# Side-chain changes in a minibinder for L-dopachrome isomerase

The target, L-dopachrome isomerase from Dikarya: MPFLELLTNATLSREQSKELALSLSKTASEILRKPEALISVRVQANEVLTFAGTHDPCFQLRITSLGNLKPDNTILFSKAFADFLKIKIGVENDRGYIVFSDPGYKGTTGAELWGSKHE

The starting 76-residue minibinder: SLKLKKFNVILAMFVDEKLVPEFEKEVKEEVERGVEFAKKNYGTENVTVYYKIPYTMEGGRLKAIIPIIIDYLEDD

The predicted pose of the binder on its target:
């Protein structure tokens, strides 16, 4: 159930934002190795956003996903997502944050804590 | 020309408090593995990763919020 939220000050029309959301959904399915049927994407373009004290093009990408967010994976995933954003909206890879979050299940067993799967 | 590229990453996950030492050892090993995978996939031997493992409590669970900075050189 990956949930992606892209916030950027890049200028996009509403139609461009819709196309970006669909493209990011498909790309996220490939990168995260999760069925696209489980993916939700939110695109917030045309926002007031700064990075490092300037309004130059920048982004925040938040990715909430269960069960596959480990350090080695996130190092590989970050380049793939940054490259996608550079190609699609022209933001530089160091002009933003990519936040990966594993919230754990609510309403399931405690097996979603890191250590609970090692026992 | 070679250019320094940087990714600013935050990894957040819940950790069983009893297994913090094992968790931190595994994070170190996974970061090292991730650096080697990145060298292969980025096509460069110049990959450096900086990270910390601070913790907070959220909803009664221990949560690691791990800032990761990935630096590498790439020919533009």
């Amino acid at each position: 159930m990956p949930f992606l939220e892209l916030l950027t000050n890049a200028t996009l029309s509403r139609e461009q934002s819709k196309e970006l959301a669909l493209s990011l959904s498909k790309t996220a399915s490939e990168i995260l190795r999760k069925p696209e049927a489980l993916i939700s994407v939110r695109v917030q373009a045309n926002e007031v956003l700064t990075f490092a004290g300037t309004h130059d093009p920048c982004f925040q990408l938040r990715i909430t996903s269960l069960g596959n967010l480990k350090p080695d994976n996130t190092i590989l995933f970050s380049k793939a997502f940054a490259d996608f954003l550079k190609i699609k909206i022209g933001v530089e890879n160091d002009r933003g944050y990519i936040v990966f979050s594993d919230p754990g299940y609510k309403g399931t067993t405690g097996a979603e804590l890191w250590g609970s799967k090692h026992e | 020309s070679l250019k320094l590229k940087k990714f600013n990453v935050i990894l957040a996950m819940f950790v069983d408090e009893k297994l913090v030492p094992e968790f931190e050892k595994e994070v170190k090993e996974e970061v090292e593995r991730g650096v080697e995978f990145a060298k292969k996939n980025y096509g460069t031997e110049n990959v450096t990763v900086y990270y910390k493992i601070p913790y907070t409590m959220e909803g009664g669970r221990l949560k690691a919020i791990i800032p990761i900075i990935i630096d590498y050189l790439e020919d533009d």

The binder's first strand pairs with the target's strand around I98 and F100. Its first helix lies against the target's P71 to K79 helix and loop residue W114. Every structure here, and every gain, loss or tie, is computed rather than measured.

## E26->H

Q: Does E26->H, in the binder's helix, strengthen its hold?

A: No, predicted binding weakens. The glutamate packs against target W114. The variant cannot be placed reliably, so contacts offer no explanation.

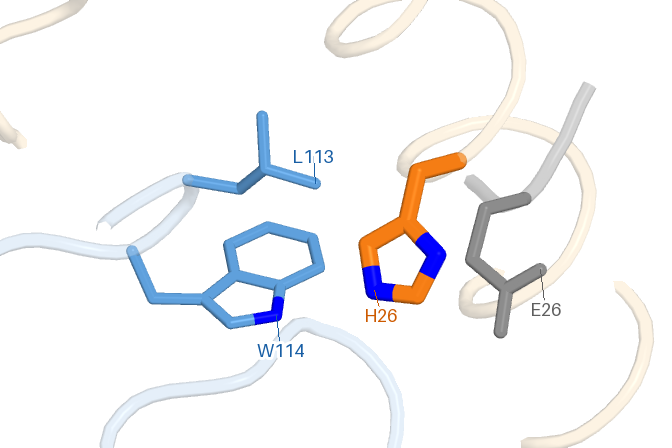
E26->H near target L113 and W114, with the old side chain gray, the new orange and target residues blue. Here and below, any dashes link polar atoms that lie close in one sampled model; the text follows the consensus of the predictions, so the two can differ.

## I10->T, V27->N, E74->D

Q: Does the variant with I10->T, V27->N and E74->D hold on as well as the start?

A: No, it is predicted to hold far less well, and its placement is uncertain. Originally, binder I10 meets target V99, binder V27 meets target P71, and binder E74 grazes target K79. Making hydrophobic contacts polar may be the cost.

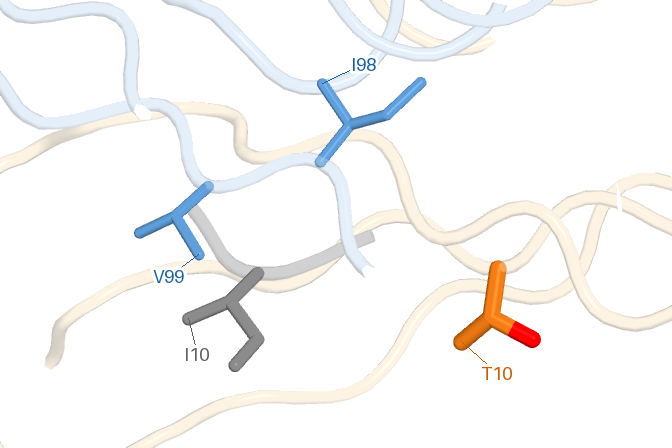
I10->T, overlaid on the earlier pose, near target I98 and V99.

## A12->E

Q: Would A12->E, in the binder's first strand, hurt how it sticks?

A: No, it is predicted to help. Glutamate keeps alanine's backbone bonds and adds a salt bridge to target R62, a hydrogen bond to target S101 and packing against target V99. Reaching that positive charge probably matters. The change is carried forward.

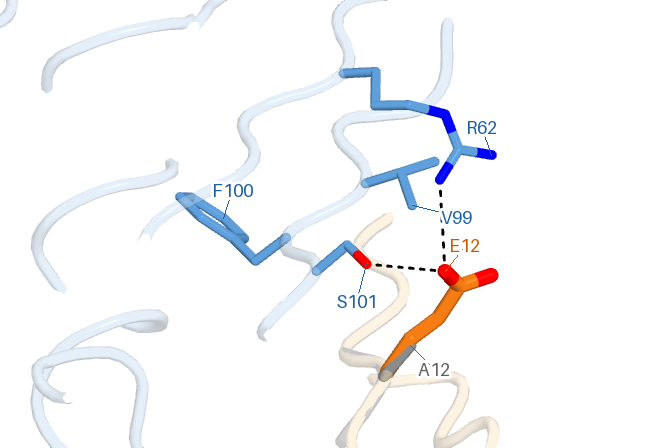
A12->E with target R62, V99, F100 and S101.

## E30->W

Q: Does E30->W, in the binder's helix, strengthen its hold?

A: No, modelled binding weakens. Tryptophan removes a negative charge beside target D72 and hydrogen-bonds to target P71's backbone, but loses contact with target K70. The bulky ring may suit this charged patch poorly.

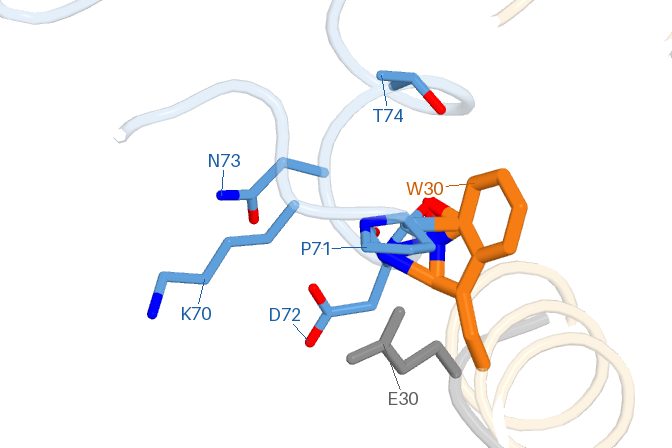
E30->W with target K70 through T74.

## I10->T, L19->F, F23->M

Q: Does the binder hold on as well with I10->T, L19->F and F23->M?

A: No, predicted binding falls sharply. Threonine preserves strand pairing but loses target Y97, binder residue 19 shifts to target G107 through T109, and methionine still meets target W114. I10->T is suspect again, though never isolated.

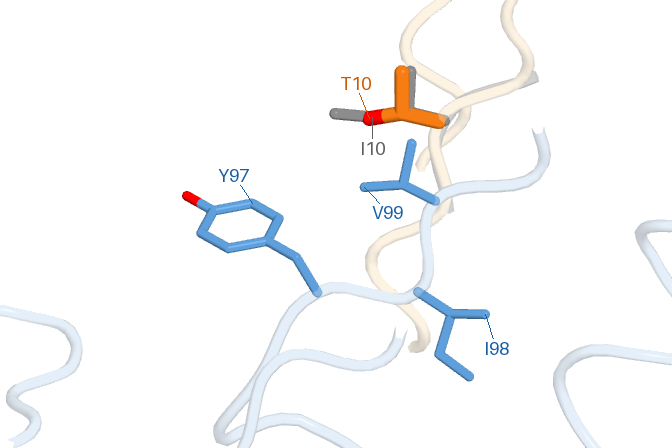
I10->T with target Y97, I98 and V99.

## F7->I

Q: Would F7->I, in the binder's first strand, hurt how it sticks?

A: No, it is expected to help greatly. Isoleucine keeps target S78, K79 and A82 while releasing N93, and binder E30 gains a salt bridge to target K70. A smaller, strand-favoring side chain may seat the binder better. This becomes the best design so far.

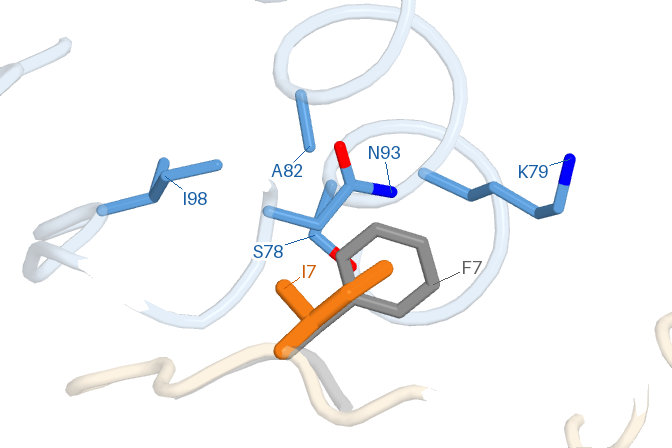
F7->I with target S78, K79, A82 and N93.

## K6->N, L11->Y, L19->M

Q: Do K6->N, L11->Y and L19->M strengthen the binder's hold?

A: No, computed binding weakens. Asparagine keeps only the backbone bond to target D94, tyrosine loses target F100, and methionine moves from target L113 to K106 through T108. New bonds to target K106 apparently cannot compensate.

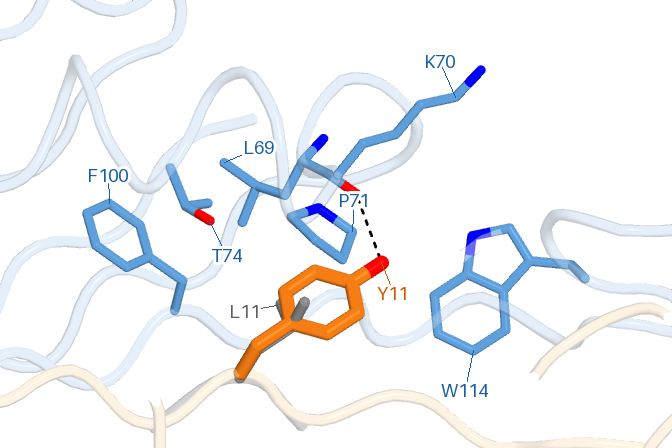
L11->Y with target L69, K70, P71 and F100.

## K6->G, F23->P, E26->D

Q: Does the variant with K6->G, F23->P and E26->D hold on as well as before?

A: No, its predicted hold is far weaker. Glycine loses packing against target D94, proline abandons target W114, and aspartate scarcely reaches that ring. Proline may also distort the binder's helix, but these effects cannot be separated.

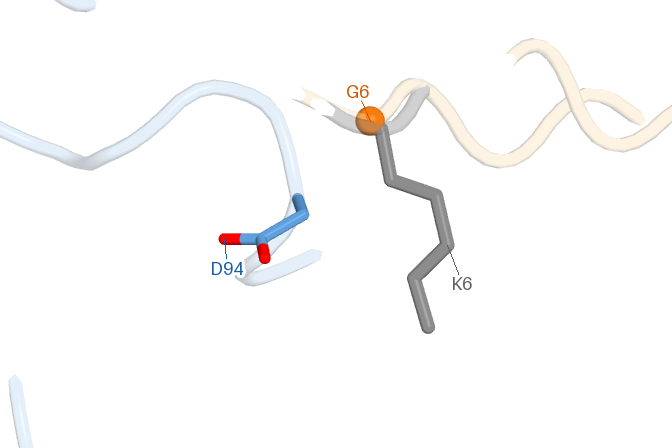
K6->G with target D94.

## M13->R

Q: Would M13->R, in the binder's first strand, hurt how it sticks?

A: Yes, it is predicted to hurt. Both side chains touch target W114, but binder V27 loses that ring, and binder L19 and E26 lose target L113. A charge may unsettle this hydrophobic cluster.

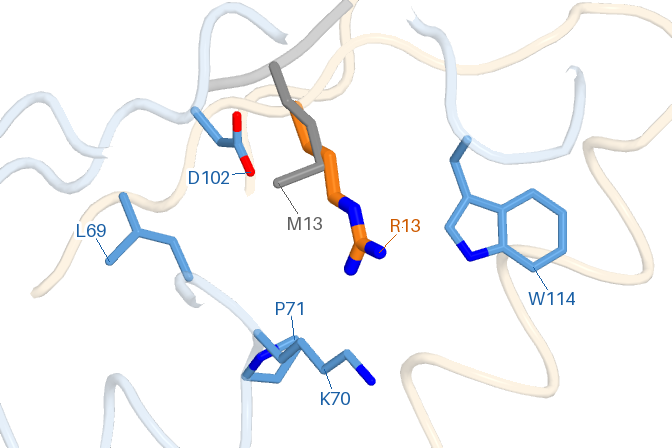
M13->R with target K70, D102 and W114.

## K6->R

Q: Does K6->R, in the binder's first strand, strengthen its hold?

A: No, predicted binding stays roughly level, and lysine remains. Arginine loses packing against target D94 but keeps the positive charge and backbone bond, which may suffice.

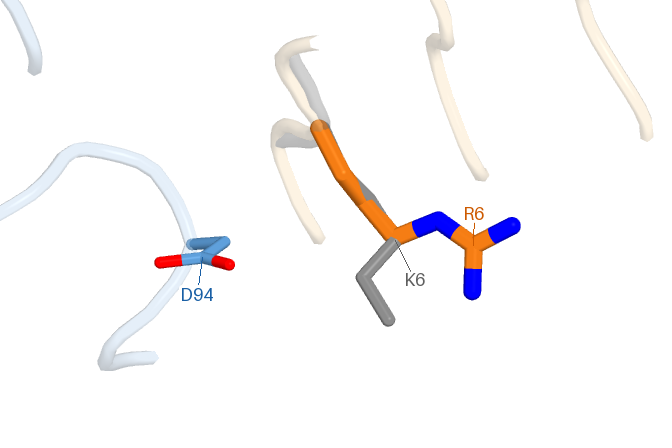
K6->R with target D94.

## L11->Y

Q: Does the binder hold on as well with L11->Y alone?

A: No, it is expected to hold less well. Leucine, on the first strand, rests against target P71 and F100. Tyrosine hydrogen-bonds to target L69's backbone but loses F100, suggesting that compact hydrophobic packing is worth more here.

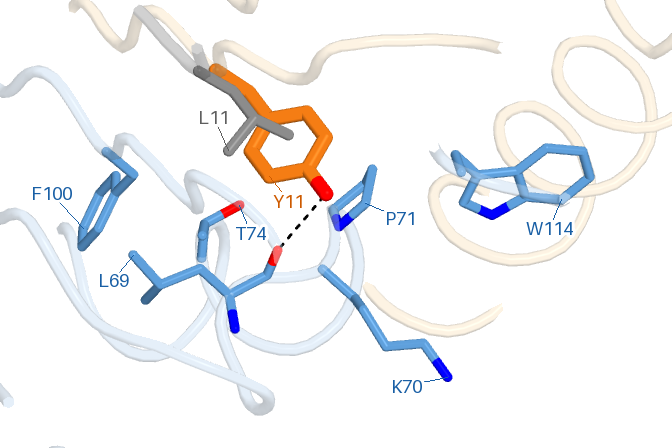
L11->Y with target L69, P71 and F100.

## R33->H

Q: Would R33->H, in the binder's helix, hurt how it sticks?

A: No, little effect is predicted, and arginine stays. Its salt bridge to target D72 gives way to a histidine hydrogen bond, apparently a fair trade.

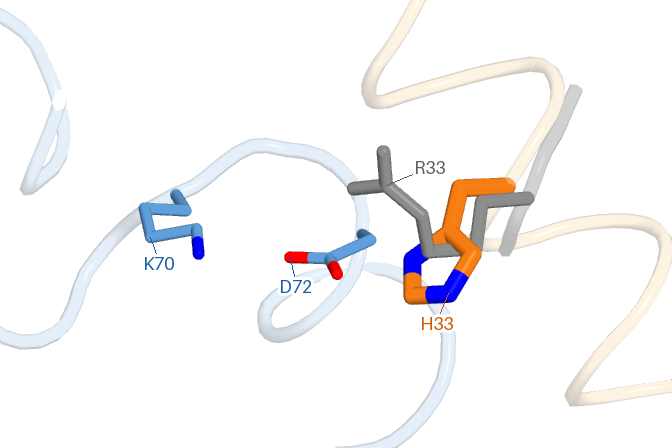
R33->H with target K70 and D72.

## N8->V

Q: Does N8->V, in the binder's first strand, strengthen its hold?

A: No, modelled binding weakens. Valine keeps the strand pairing and touches target Y97, but cannot make asparagine's side-chain hydrogen bonds to the target backbone at D94 and G96. That loss is the likely cause.

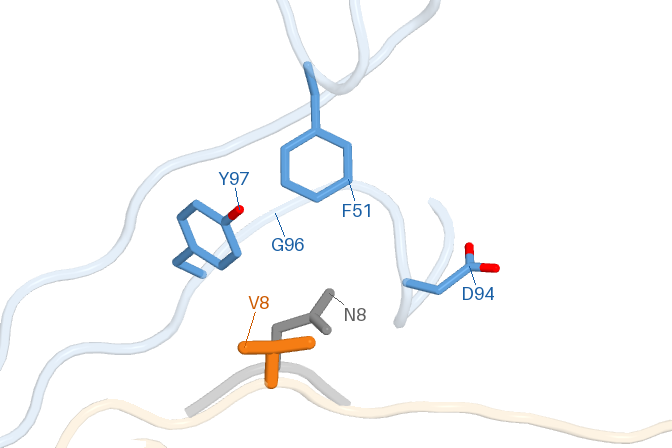
N8->V with target D94, G96 and Y97.

## K6->R, Y42->W, I68->M

Q: Does the variant with K6->R, Y42->W and I68->M hold on as well as before?

A: Yes, and predicted binding improves, so all three are kept. On the binder's helix, tryptophan trades tyrosine's hydrogen bond to target I75's backbone for packing across target I75, L76 and K79. Methionine, on the fourth strand, only brushes target T74 and I75, while arginine retains target D94. Broader hydrophobic coverage is plausible, but no variant isolates it.

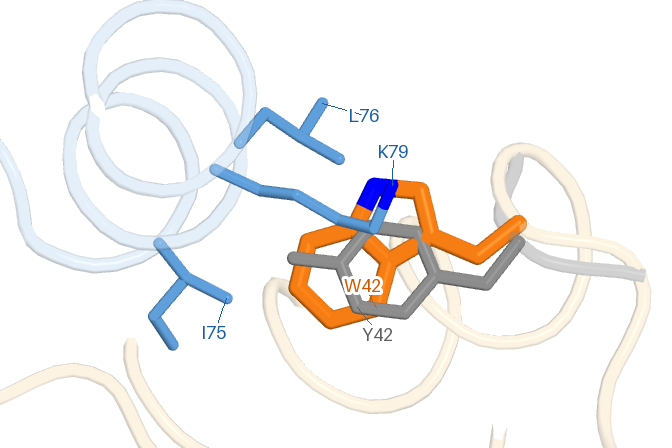
Y42->W with target I75, L76 and K79.

## E30->Q

Q: Would E30->Q, in the binder's helix, hurt how it sticks?

A: No, no real effect is expected, and glutamate stays. Glutamine keeps the packing against target K70 and P71. Losing attraction to target K70 may be offset by losing repulsion from target D72.

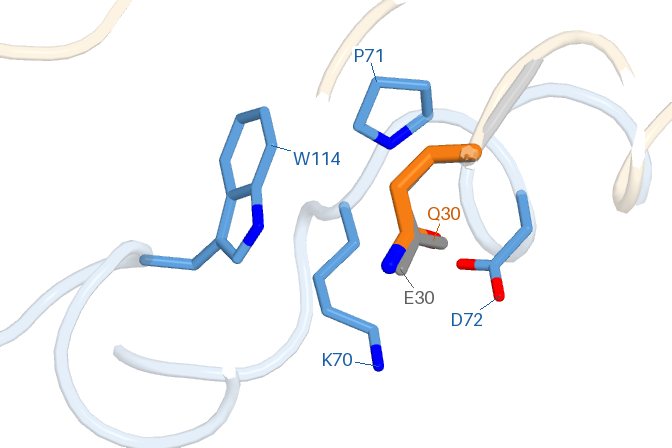
E30->Q with target K70, P71 and D72.

## E12->S, V15->Y, W42->Y

Q: Do E12->S, V15->Y and W42->Y strengthen the binder's hold?

A: No, computed binding weakens. Serine forfeits the salt bridge to target R62, binder Y42 loses packing against target I75 and L76, and binder loop residue 15 makes only glancing contact either way. Several contacts with target W114 also vanish, so the cause is unresolved.

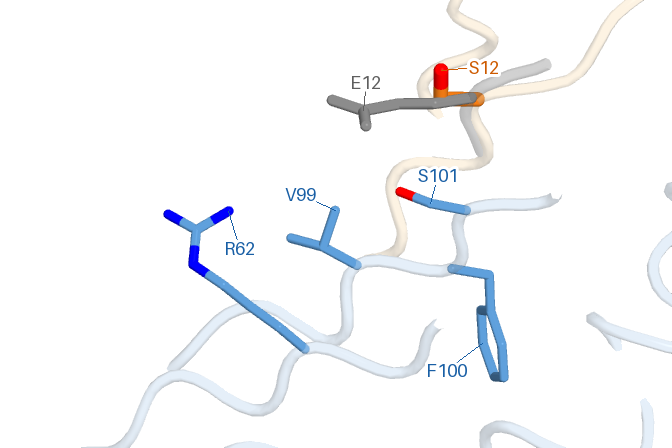
E12->S with target R62, V99, F100 and S101.

## L19->K

Q: Does the L19->K variant hold on as well as before?

A: Yes, it is predicted to hold about as well, and leucine stays. This binder loop residue touches target T109, while lysine finds no lasting partner, so the contact looks dispensable.

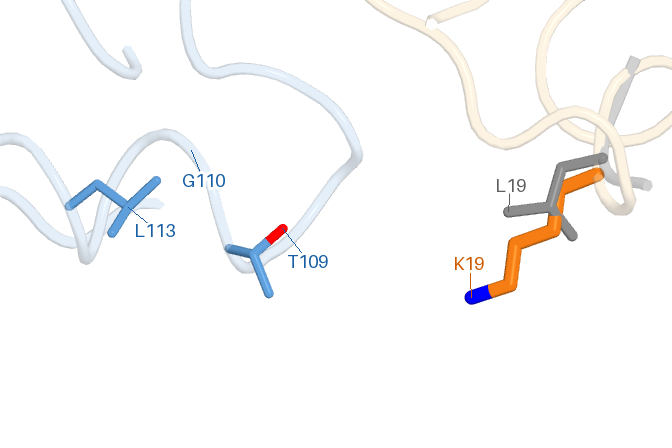
L19->K with target T109, G110 and L113.

## What this target wants

The best design overall carries K6->R, F7->I, A12->E, Y42->W and I68->M. It has a confidently modelled interface and is predicted to bind far better than the start.

Its sequence: SLKLKRINVILEMFVDEKLVPEFEKEVKEEVERGVEFAKKNWGTENVTVYYKIPYTMEGGRLKAIIPMIIDYLEDD

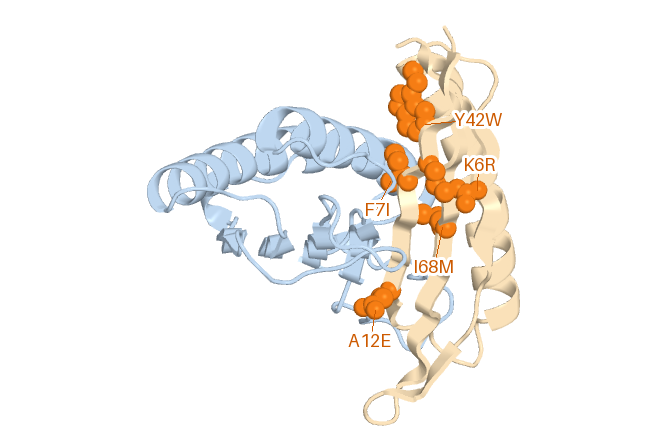
The final complex, with the target pale blue, the binder pale orange and side chains that differ from the start as orange spheres.

The predictions favor a binder strand paired along target D94 to D102. On it, they favor isoleucine at 7 against the target helix, asparagine at 8 to bond with the target backbone, leucine at 11 against target F100, and glutamate at 12 facing target R62. Grouped changes also point, less firmly, to hydrophobic isoleucine at binder position 10 and broad tryptophan at 42.

Around target W114, they favor keeping binder M13 and E26, and probably F23 and V27. The binder tolerates arginine at 6, lysine at 19, glutamine at 30 and histidine at 33. The predictions argue against aromatic bulk at binder positions 7, 11 and 30, valine at 8, arginine at 13 and, tentatively, proline within the helix.